What does a flat, mixed-charge edge ask of a binder? This site, on an anti-sigma factor antagonist from Nitrospira, pairs an exposed strand, whose backbone is free to hydrogen-bond, with a helix carrying both acidic and basic side chains. Greasy patches lie between them. A binder has to satisfy all three features at once. Everything here, structures and outcomes alike, is computed; nothing has been measured.

Target: MLTVEASPDGTTLTFKPVGRFDGKIYQEFQDAYQRSAEPTSHYMVDFGRIDYIDSSGLGMLLKLRERAGGSKTRVHLANCSSEIKKILRIANFHSLFTVA

Starting nanobody: QVQLVESGGGLVQAGGSLRLSCAASGSISDVERMGWYRQAPGKQRELVAAINSDGKARYADSVKGRFTISRDNAKNTVYLQMNSLKPGDTAVYYCNLGLRYTRYRFKYWGQGTQVTVSS

In silico complex, binder last:
Amino acid sequence: MLTVEASPDGTTLTFKPVGRFDGKIYQEFQDAYQRSAEPTSHYMVDFGRIDYIDSSGLGMLLKLRERAGGSKTRVHLANCSSEIKKILRIANFHSLFTVA
Amino acid sequence: QVQLVESGGGLVQAGGSLRLSCAASGSISDVERMGWYRQAPGKQRELVAAINSDGKARYADSVKGRFTISRDNAKNTVYLQMNSLKPGDTAVYYCNLGLRYTRYRFKYWGQGTQVTVSS
């Protein structure tokens, strides 16, 4: 399940996936940020309800970073569990994203 | 692309009434759910009322019998009639629109309108 929220001023798009962050939600994830012709200023992915991420999920985050222009400061990975943080650190994603 | 514009807030004495409106602009497909949330200073945002496309409404217990939500699907507008207002209703009121795509949901939020109820 995926819920996406636009901020009132349209500058932030927040993704709120539930359960697994893997290739099964790839098309939904991509469709949501491609709905507007222009990228938003900031993207947030809320991992608070995520209990699984694999290489496809990591690839989806890289695609979102590419949409954002390759900037670490424009893509924020929020509410990561200690397990998710370990996976992100092993993949060196703390150098590519703002992780919290 | 889509903007939500709230109106109708203001200052009112206890026991009074206000009617909030929220209109969606831009290209928007069928809106599944429309709602109102509120946030008082120092408190978390809470649901006040929501109404589905079939007209079924839900209310927070604190406003049942005093507030009525309605929607005009042709205008993509949601209303909140607030009667018998109390000082505890003082908050910023936010409108929220939810769309359902095939395999995910997309939500829009308004900027908020202040409601202040004086004793």

Where do the two meet? On the target, the strand runs from Leu2 to Ala6, with Leu13 nearby, and the helix offers Glu28, Asp31, Ala32 and Arg35. The binder reaches them mostly with its long CDR3 loop, residues 101 to 108, helped by framework residues Trp109 and Gln111. Binder numbering simply counts along the chain.

## R105N/Y108S

Does R105N/Y108S make this nanobody a weaker predicted binder of the target? Both positions are in CDR3. The backbone of Arg105 hydrogen-bonds with the backbone of Leu2 and Val4, while Tyr108 packs on Ala6.

Yes, far weaker by prediction. The model finds no dependable placement for either new residue, so there are no new contacts to read. Serine is much smaller than tyrosine and probably covers Ala6 poorly, but the swaps are not separated. The working design is still the starting one.

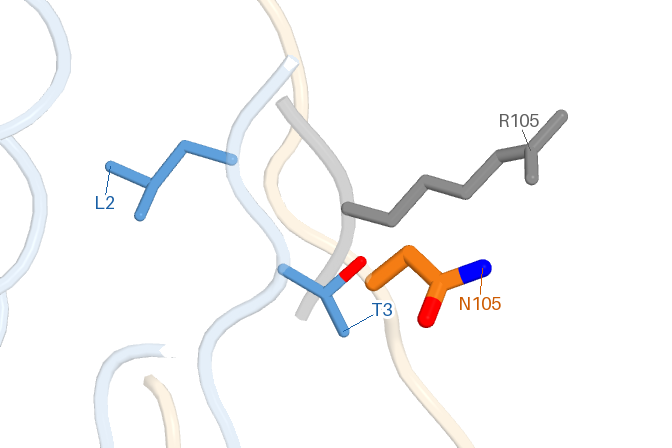
R105N in close-up, with the old side chain gray, the new one orange, and target residues Leu2 and Thr3 blue. Dashes in these pictures mark polar contacts in a single prediction; the description keeps to bonds found in a majority of the models.

## Y101F/Y104F/Y108Q

Does Y101F/Y104F/Y108Q sacrifice predicted binding strength? Tyr101 packs on Arg35 and hydrogen-bonds to it. Tyr104, mid-loop, packs on Leu2, Val4, Glu28, Asp31 and Ala32, with hydrogen bonds to Asp31 and Arg35. Tyr108 rests on Ala6.

Yes, a great deal of it is predicted to go. The new interface cannot be placed reliably. Phenylalanine keeps the ring but has no hydroxyl to hydrogen-bond, and glutamine has no ring at all. Which loss matters most is unknown, and the working design is unchanged.

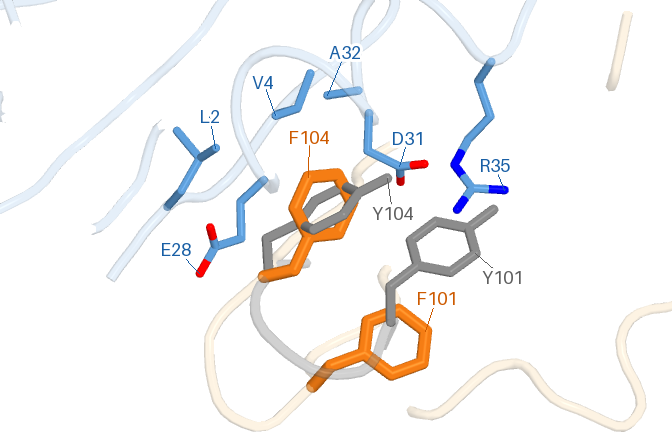
Y104F and Y101F laid onto the earlier design's pose, near target residues Leu2, Val4, Glu28, Asp31, Ala32 and Arg35.

## R103V/F106Y/Y108Q

Does R103V/F106Y/Y108Q weaken or strengthen predicted binding? Arg103 forms a salt bridge with Glu28, packs on it, and hydrogen-bonds to the backbone of Lys24. Phe106 packs on Val4, Ala6 and Leu13, and Tyr108 on Ala6.

It weakens it severely, according to the model, which again gives no trustworthy pose. One likely contributor is the hydroxyl that tyrosine brings to the apolar patch under position 106. With three swaps made together, that remains a guess. The starting nanobody stays in place.

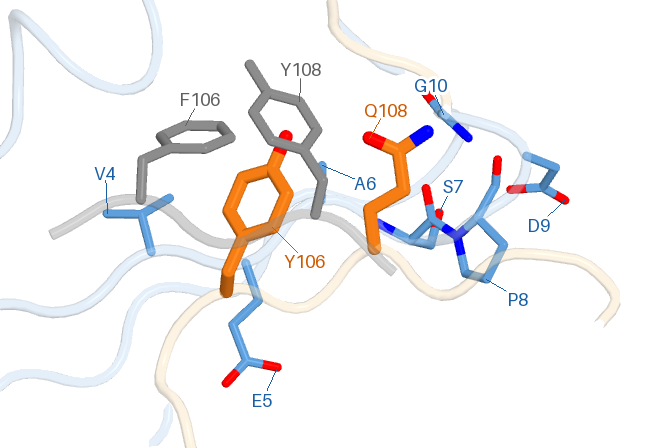
F106Y and Y108Q laid onto the earlier design's pose, near target residues Val4, Glu5, Ala6 and Pro8.

## Y104L/F106E/Y108V

Is the Y104L/F106E/Y108V variant predicted to be a stronger or weaker binder than the working design? The swaps replace Tyr104, which spans the strand and helix, Phe106 on its apolar patch, and Tyr108 on Ala6.

Weaker, and by a wide margin in the prediction. No settled contacts emerge for the three new residues. Glutamate probably suits position 106 badly, since its negative charge would face Val4, Ala6 and Leu13. The other two swaps may share the cost, and none is kept.

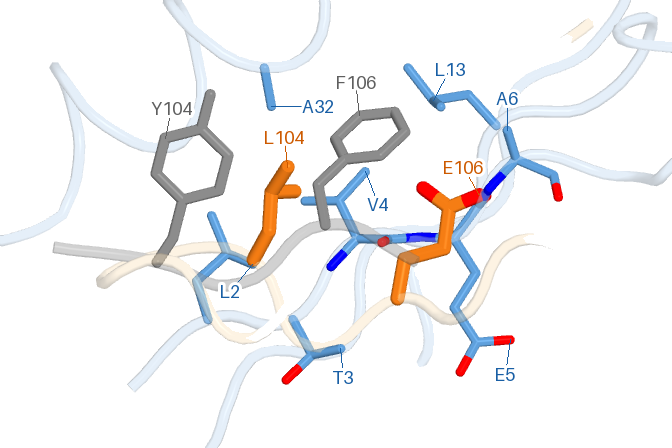
Y104L and F106E laid onto the earlier design's pose, near target residues Leu2, Val4, Ala6, Leu13 and Ala32.

## R103F/F106G

Would R103F/F106G make the binder better? Arg103 holds Glu28 by charge and reaches the Lys24 backbone. Phe106 covers Val4, Ala6 and Leu13.

Probably not; it looks far worse in the model, with no pose firm enough to interpret. Glycine has no side chain to cover the apolar patch, which may explain part of the drop. The effect of phenylalanine at 103 cannot be told apart from it. The working design carries on as before.

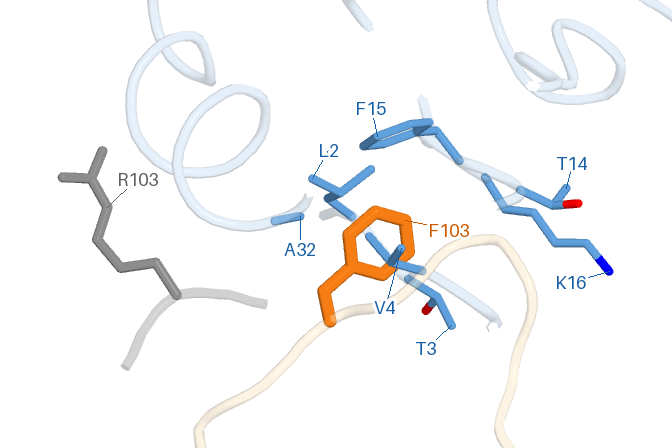
R103F laid onto the earlier design's pose, near target residues Leu2, Val4, Phe15 and Ala32.

## Y101W/F106K/Y108L

Does Y101W/F106K/Y108L make this a weaker predicted binder? Tyr101 packs on and hydrogen-bonds to Arg35, Phe106 sits on the apolar patch, and Tyr108 packs on Ala6.

Yes, much weaker by prediction, and the new side chains have no reliable positions. Lysine puts a positive charge where phenylalanine met only greasy neighbors, a likely mismatch. Tryptophan and leucine arrive at the same time, so the blame stays shared, and all three swaps are dropped.

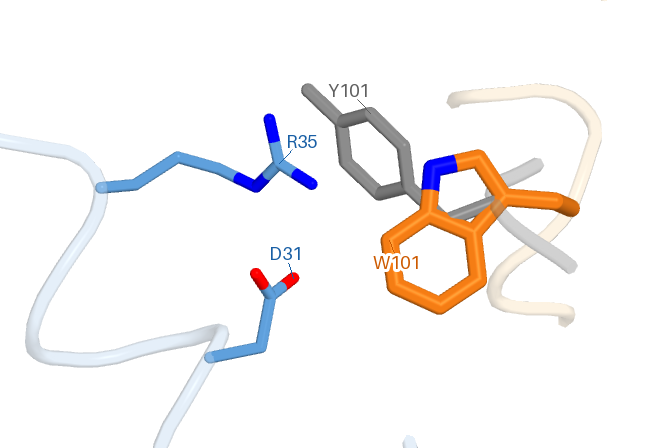
Y101W laid onto the earlier design's pose, near target residues Asp31 and Arg35.

## R103N/Y104H

Does R103N/Y104H sacrifice predicted binding strength? These neighbors both face the helix: Arg103 through its salt bridge with Glu28, Tyr104 through broad packing and its hydrogen bonds to Asp31 and Arg35.

Yes, heavily, in the model's view. No clear interface is recovered. Histidine's smaller, more polar ring may suit Leu2 and Ala32 less well than tyrosine's, though asparagine changes the same region. The starting nanobody remains the working design.

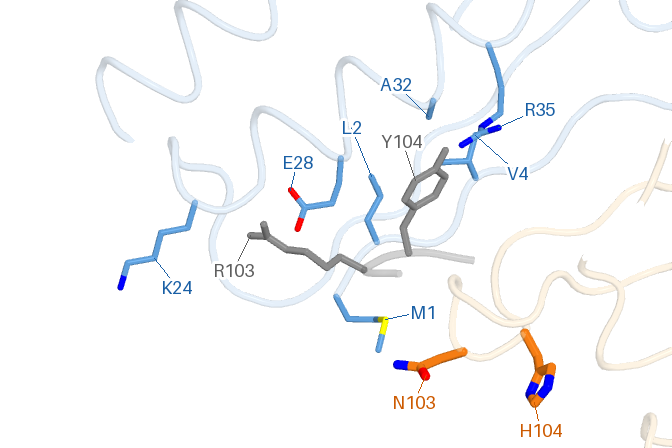
Y104H and R103N laid onto the earlier design's pose, near target residues Leu2, Lys24, Glu28, Ala32 and Arg35.

## Y104F/F106L

Does Y104F/F106L weaken or strengthen predicted binding? Tyr104 both packs and hydrogen-bonds along the helix, and Phe106 packs on Val4, Ala6 and Leu13.

It weakens it, plainly but not drastically, by prediction. This time the contacts are readable. Phe104 packs on Leu2, Val4, Asp31, Ala32 and Arg35, without hydrogen bonds; Leu106 keeps only Val4. Arg103 moves its salt bridge from Glu28 to Asp31 and packs on Gln27. The pair loses both polar and apolar contact, a plausible cost that cannot be assigned to either swap. Neither is carried forward.

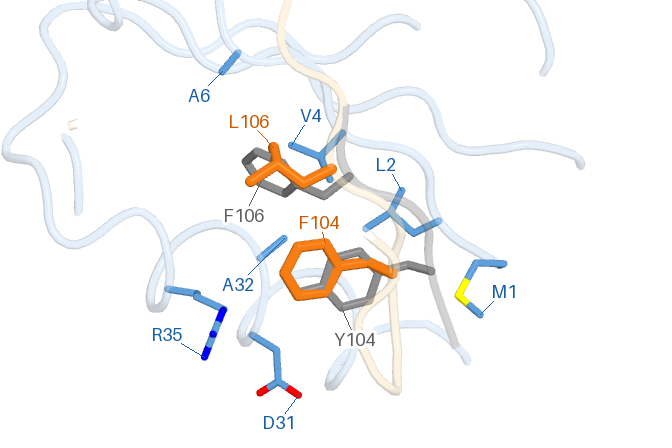
Y104F and F106L, near target residues Leu2, Val4, Ala6, Asp31, Ala32 and Arg35.

## D30N/K107V

Is the D30N/K107V variant predicted to be a stronger or weaker binder than the working design? Asp30, in CDR1, has no steady contact with the target. Lys107, in CDR3, packs on Thr3 and Glu5, and its backbone bonds with that of Val4 and Ala6.

Stronger, by prediction, and both swaps enter the working design. Val107 keeps the backbone bonds and the packing on Glu5 but leaves Thr3. Tyr104 loses Val4, and Asn30 still touches nothing steadily. The contacts do not explain the gain; perhaps the strand pairing simply does not need lysine's charge.

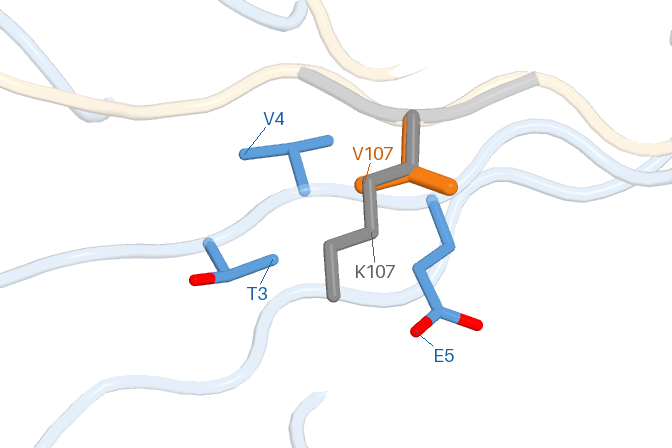
K107V, near target residues Thr3, Val4 and Glu5.

## Y104W/R105L

Would Y104W/R105L make the binder better? In the working design, Tyr104 packs on Leu2, Glu28, Asp31 and Ala32 and hydrogen-bonds to Asp31 and Arg35. Arg105 now packs on Met1 besides its backbone bonds to Leu2 and Val4.

Probably not; it looks far worse in the prediction. Trp104 packs widely, even on Val4 and Arg35, but without the hydrogen bonds. Leu105 keeps its backbone bonds and loses Met1, while Tyr101 loses its hydrogen bond to Arg35. Tryptophan's extra bulk may be hard to fit. The D30N/K107V version stands.

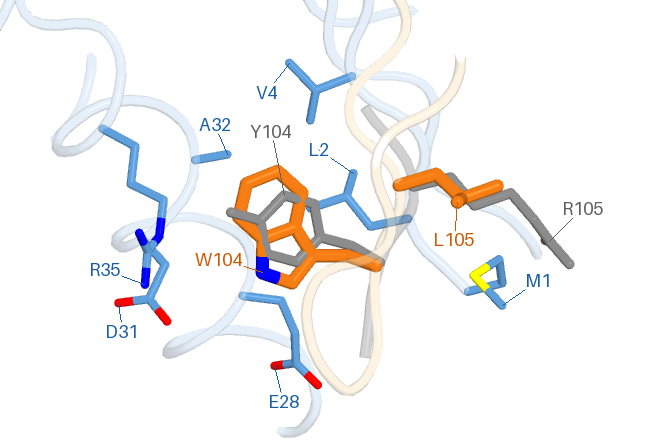
Y104W and R105L, near target residues Met1, Leu2, Glu28, Asp31, Ala32 and Arg35.

## Y101W/R105Q

Does Y101W/R105Q make this a weaker predicted binder? Tyr101 packs on and hydrogen-bonds to Arg35; Arg105 packs on Met1 and pairs with the strand through its backbone.

Yes, far weaker in the model. Trp101 still packs on Arg35 but loses the hydrogen bond, and Gln105 keeps only the backbone bonds. Tyr104 also loses its bond to Arg35, and Trp109 lets go of Glu5 and Pro8. The larger ring may disturb its surroundings, though the swap at 105 could contribute. Neither is adopted.

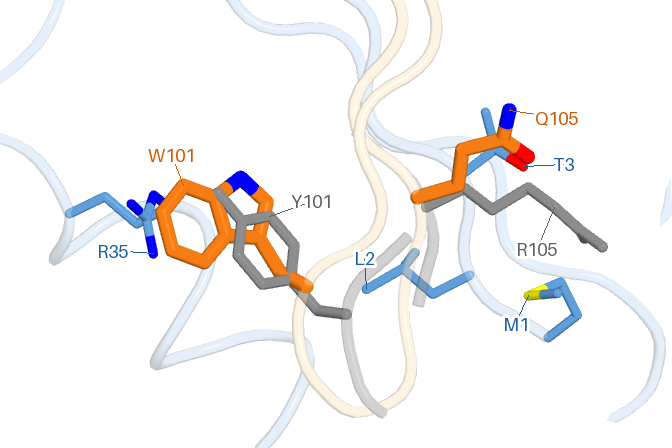
R105Q and Y101W, near target residues Met1, Leu2, Thr3 and Arg35.

## Y101L/Y104S/R105N

Does Y101L/Y104S/R105N sacrifice predicted binding strength? It replaces both helix-facing tyrosines, along with Arg105 and its packing on Met1.

Yes, a large share is predicted to be lost. Leu101 only grazes Arg35, and Ser104 reaches just Leu2 and Glu28. Asn105 keeps the backbone bonds but not Met1. Phe106 gains Arg35, while Val107 loses Glu5. Serine is probably too small to replace tyrosine's broad surface, although the three swaps act together. The working design does not move.

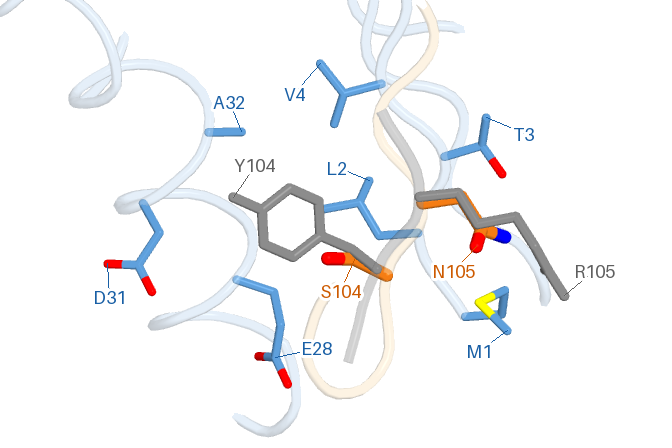
Y104S and R105N, near target residues Met1, Leu2, Glu28, Asp31 and Ala32.

## Y104E/R105I

Does Y104E/R105I weaken or strengthen predicted binding? Tyr104 spans Leu2 and the helix, and Arg105 packs on Met1 while its backbone holds the strand.

It weakens it greatly, by prediction. Glu104 gains a salt bridge with Arg35 but sits near the like charge of Asp31 and packs only on Leu2. Ile105 keeps all the contacts of Arg105. Elsewhere, Arg103 loses its salt bridge with Glu28 and Phe106 trades Ala6 for Ala32. Repulsion from Asp31 probably hurts. Both swaps are set aside.

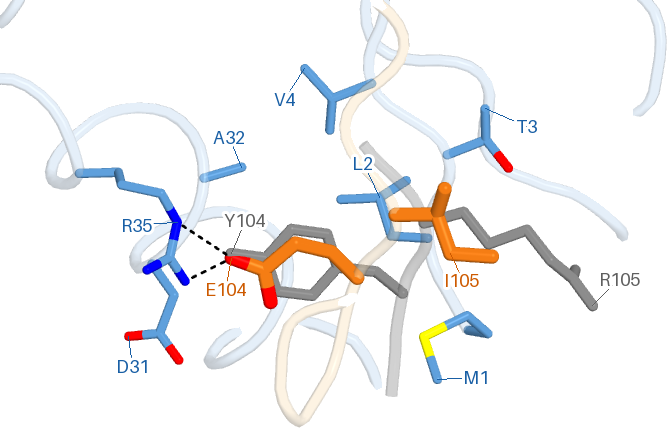
Y104E and R105I, near target residues Met1, Leu2, Asp31, Ala32 and Arg35.

## F106V/V107Y

Is the F106V/V107Y variant predicted to be a stronger or weaker binder than the working design? Phe106 packs on Val4, Ala6 and Leu13. Val107 packs on Glu5 and bonds through its backbone to Val4 and Ala6.

Weaker, by a large predicted margin. Val106 reaches only Val4. Tyr107 keeps the backbone bonds but exchanges Glu5 for Thr3, and Trp109 loses its contacts with Glu5 and Pro8. Valine's short side chain may leave the patch underfilled, but the bulky neighbor arrives with it. Val107 and Phe106 stay.

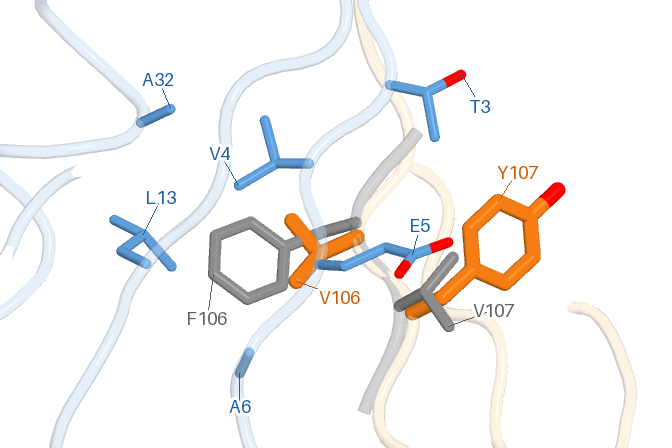
V107Y and F106V, near target residues Thr3, Val4, Glu5, Ala6 and Leu13.

## R103G/F106M

Would R103G/F106M make the binder better? Arg103 has its salt bridge with Glu28 and its bond to the Lys24 backbone; Phe106 has its three apolar neighbors.

Probably, yes: the model favors it, and both swaps join the working design. Gly103 makes a backbone-to-backbone bond with Leu2, and Met106 packs on Val4 alone. Tyr101 loses its hydrogen bond to Arg35, as Trp109 does with Glu5. The contact list does not account for the gain. At least methionine keeps position 106 long and apolar.

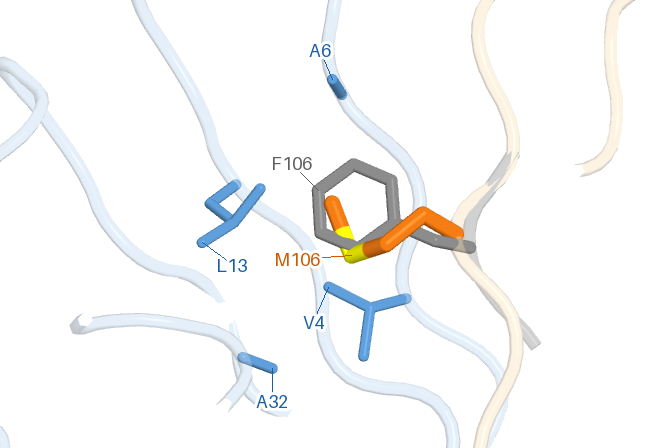
F106M, near target residues Val4, Ala6, Leu13 and Ala32.

## S29R/G98I/Y104F

Does S29R/G98I/Y104F make this a weaker predicted binder? Ser29 in CDR1 and Gly98 at the start of CDR3 have no steady target contact. Tyr104 packs on Leu2, Glu28, Asp31 and Ala32 and now hydrogen-bonds only to Arg35.

No, a stronger one, by prediction, and all three swaps are carried forward. Phe104 packs on Leu2, Asp31 and Ala32. Met106 gains Arg35, and Trp109 packs on Glu5 and regains its hydrogen bond. Arg29 and Ile98 still lack steady contacts. Phenylalanine keeps the aromatic surface, but its share of the gain is not isolated.

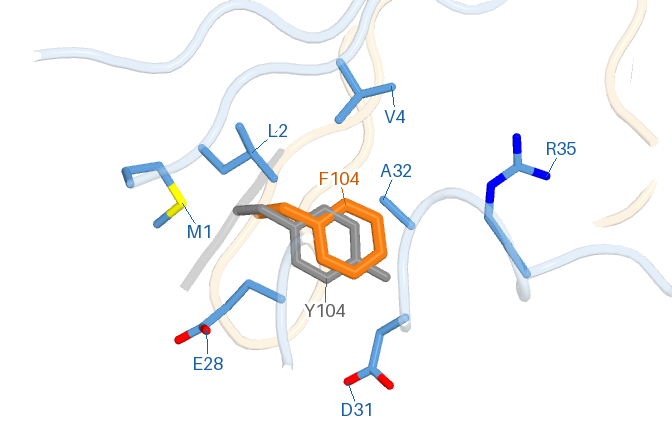
Y104F, near target residues Leu2, Glu28, Asp31, Ala32 and Arg35.

## Y101F/T102H/R105S

Does Y101F/T102H/R105S sacrifice predicted binding strength? Tyr101 packs on Arg35, Thr102 just brushes Glu28, and Arg105 packs on Thr3 in addition to its backbone bonds.

Yes, plainly, by prediction. Phe101 still packs on Arg35 and His102 still only brushes Glu28. Ser105 keeps the backbone bonds but loses Thr3, while Phe104 gains Arg35. Serine's shorter side chain may be part of the cost, but the small contact changes do not settle it. The working design is retained.

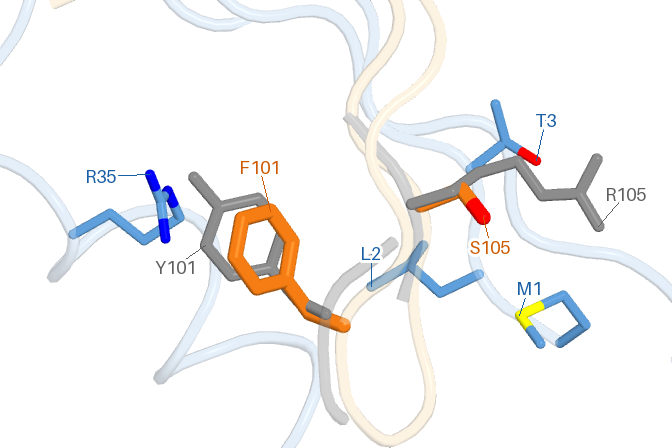
R105S and Y101F, near target residues Met1, Leu2, Thr3 and Arg35.

## F104L/Y108V

Does F104L/Y108V weaken or strengthen predicted binding? Phe104 packs on Leu2, Asp31 and Ala32, and Tyr108 on Ala6.

It weakens it sharply, in the model. Leu104 packs on Leu2, Val4, Glu28 and Ala32, yet Val108 hardly meets Ala6. Met106 swaps Arg35 for Ala32, and Trp109 loses Glu5. Both swaps remove an aromatic ring, a likely shared cause. Neither is kept.

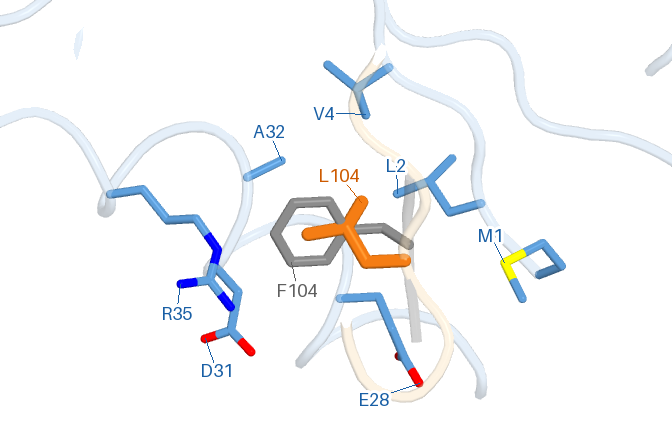
F104L, near target residues Leu2, Val4, Glu28, Asp31, Ala32 and Arg35.

## The design that stands

Which design is best overall? It is the start plus S29R, D30N, G98I, R103G, Y104F, F106M and K107V, predicted to bind far better than the starting nanobody.

Final nanobody: QVQLVESGGGLVQAGGSLRLSCAASGSIRNVERMGWYRQAPGKQRELVAAINSDGKARYADSVKGRFTISRDNAKNTVYLQMNSLKPGDTAVYYCNLILRYTGFRMVYWGQGTQVTVSS

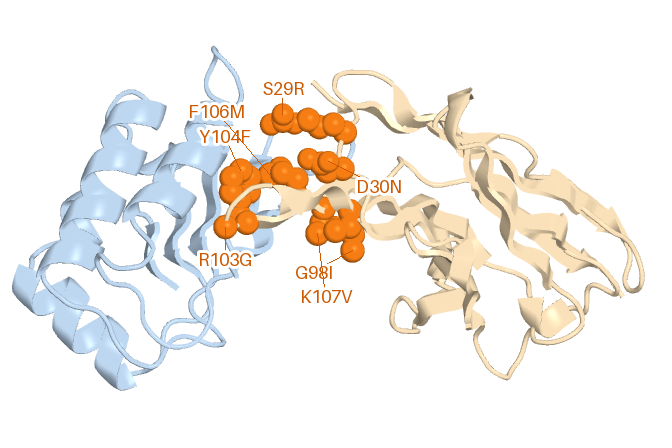
The whole final complex, target pale blue and binder pale orange, with the side chains that differ from the start shown as orange spheres.

## What this target wants

What do the predictions favor? First, a CDR3 that pairs with the target's edge strand: the backbones of 103, 105 and 107 bond with Leu2, Val4 and Ala6. That pairing alone is not enough, since several poor variants keep the bonds at 105 and 107.

Which side chains suit each position? Position 104 favors an aromatic ring of moderate size over Leu2 and Ala32. Tyrosine and phenylalanine both serve in working designs, while tryptophan, histidine, leucine, serine and glutamate appear only in weaker variants. Position 106 favors a long apolar side chain; methionine does best, and charged or very small replacements are best avoided. Tyrosine at 101, by Arg35, and at 108, on Ala6, survives every trial, as does arginine at 105. Position 107 accepts valine, and 103 tolerates glycine despite the lost salt bridge.

How firm is this? Only moderately: every variant combines swaps, so no single position is proven. The gains that came with changes at 29, 30 and 98 have no direct contact to explain them.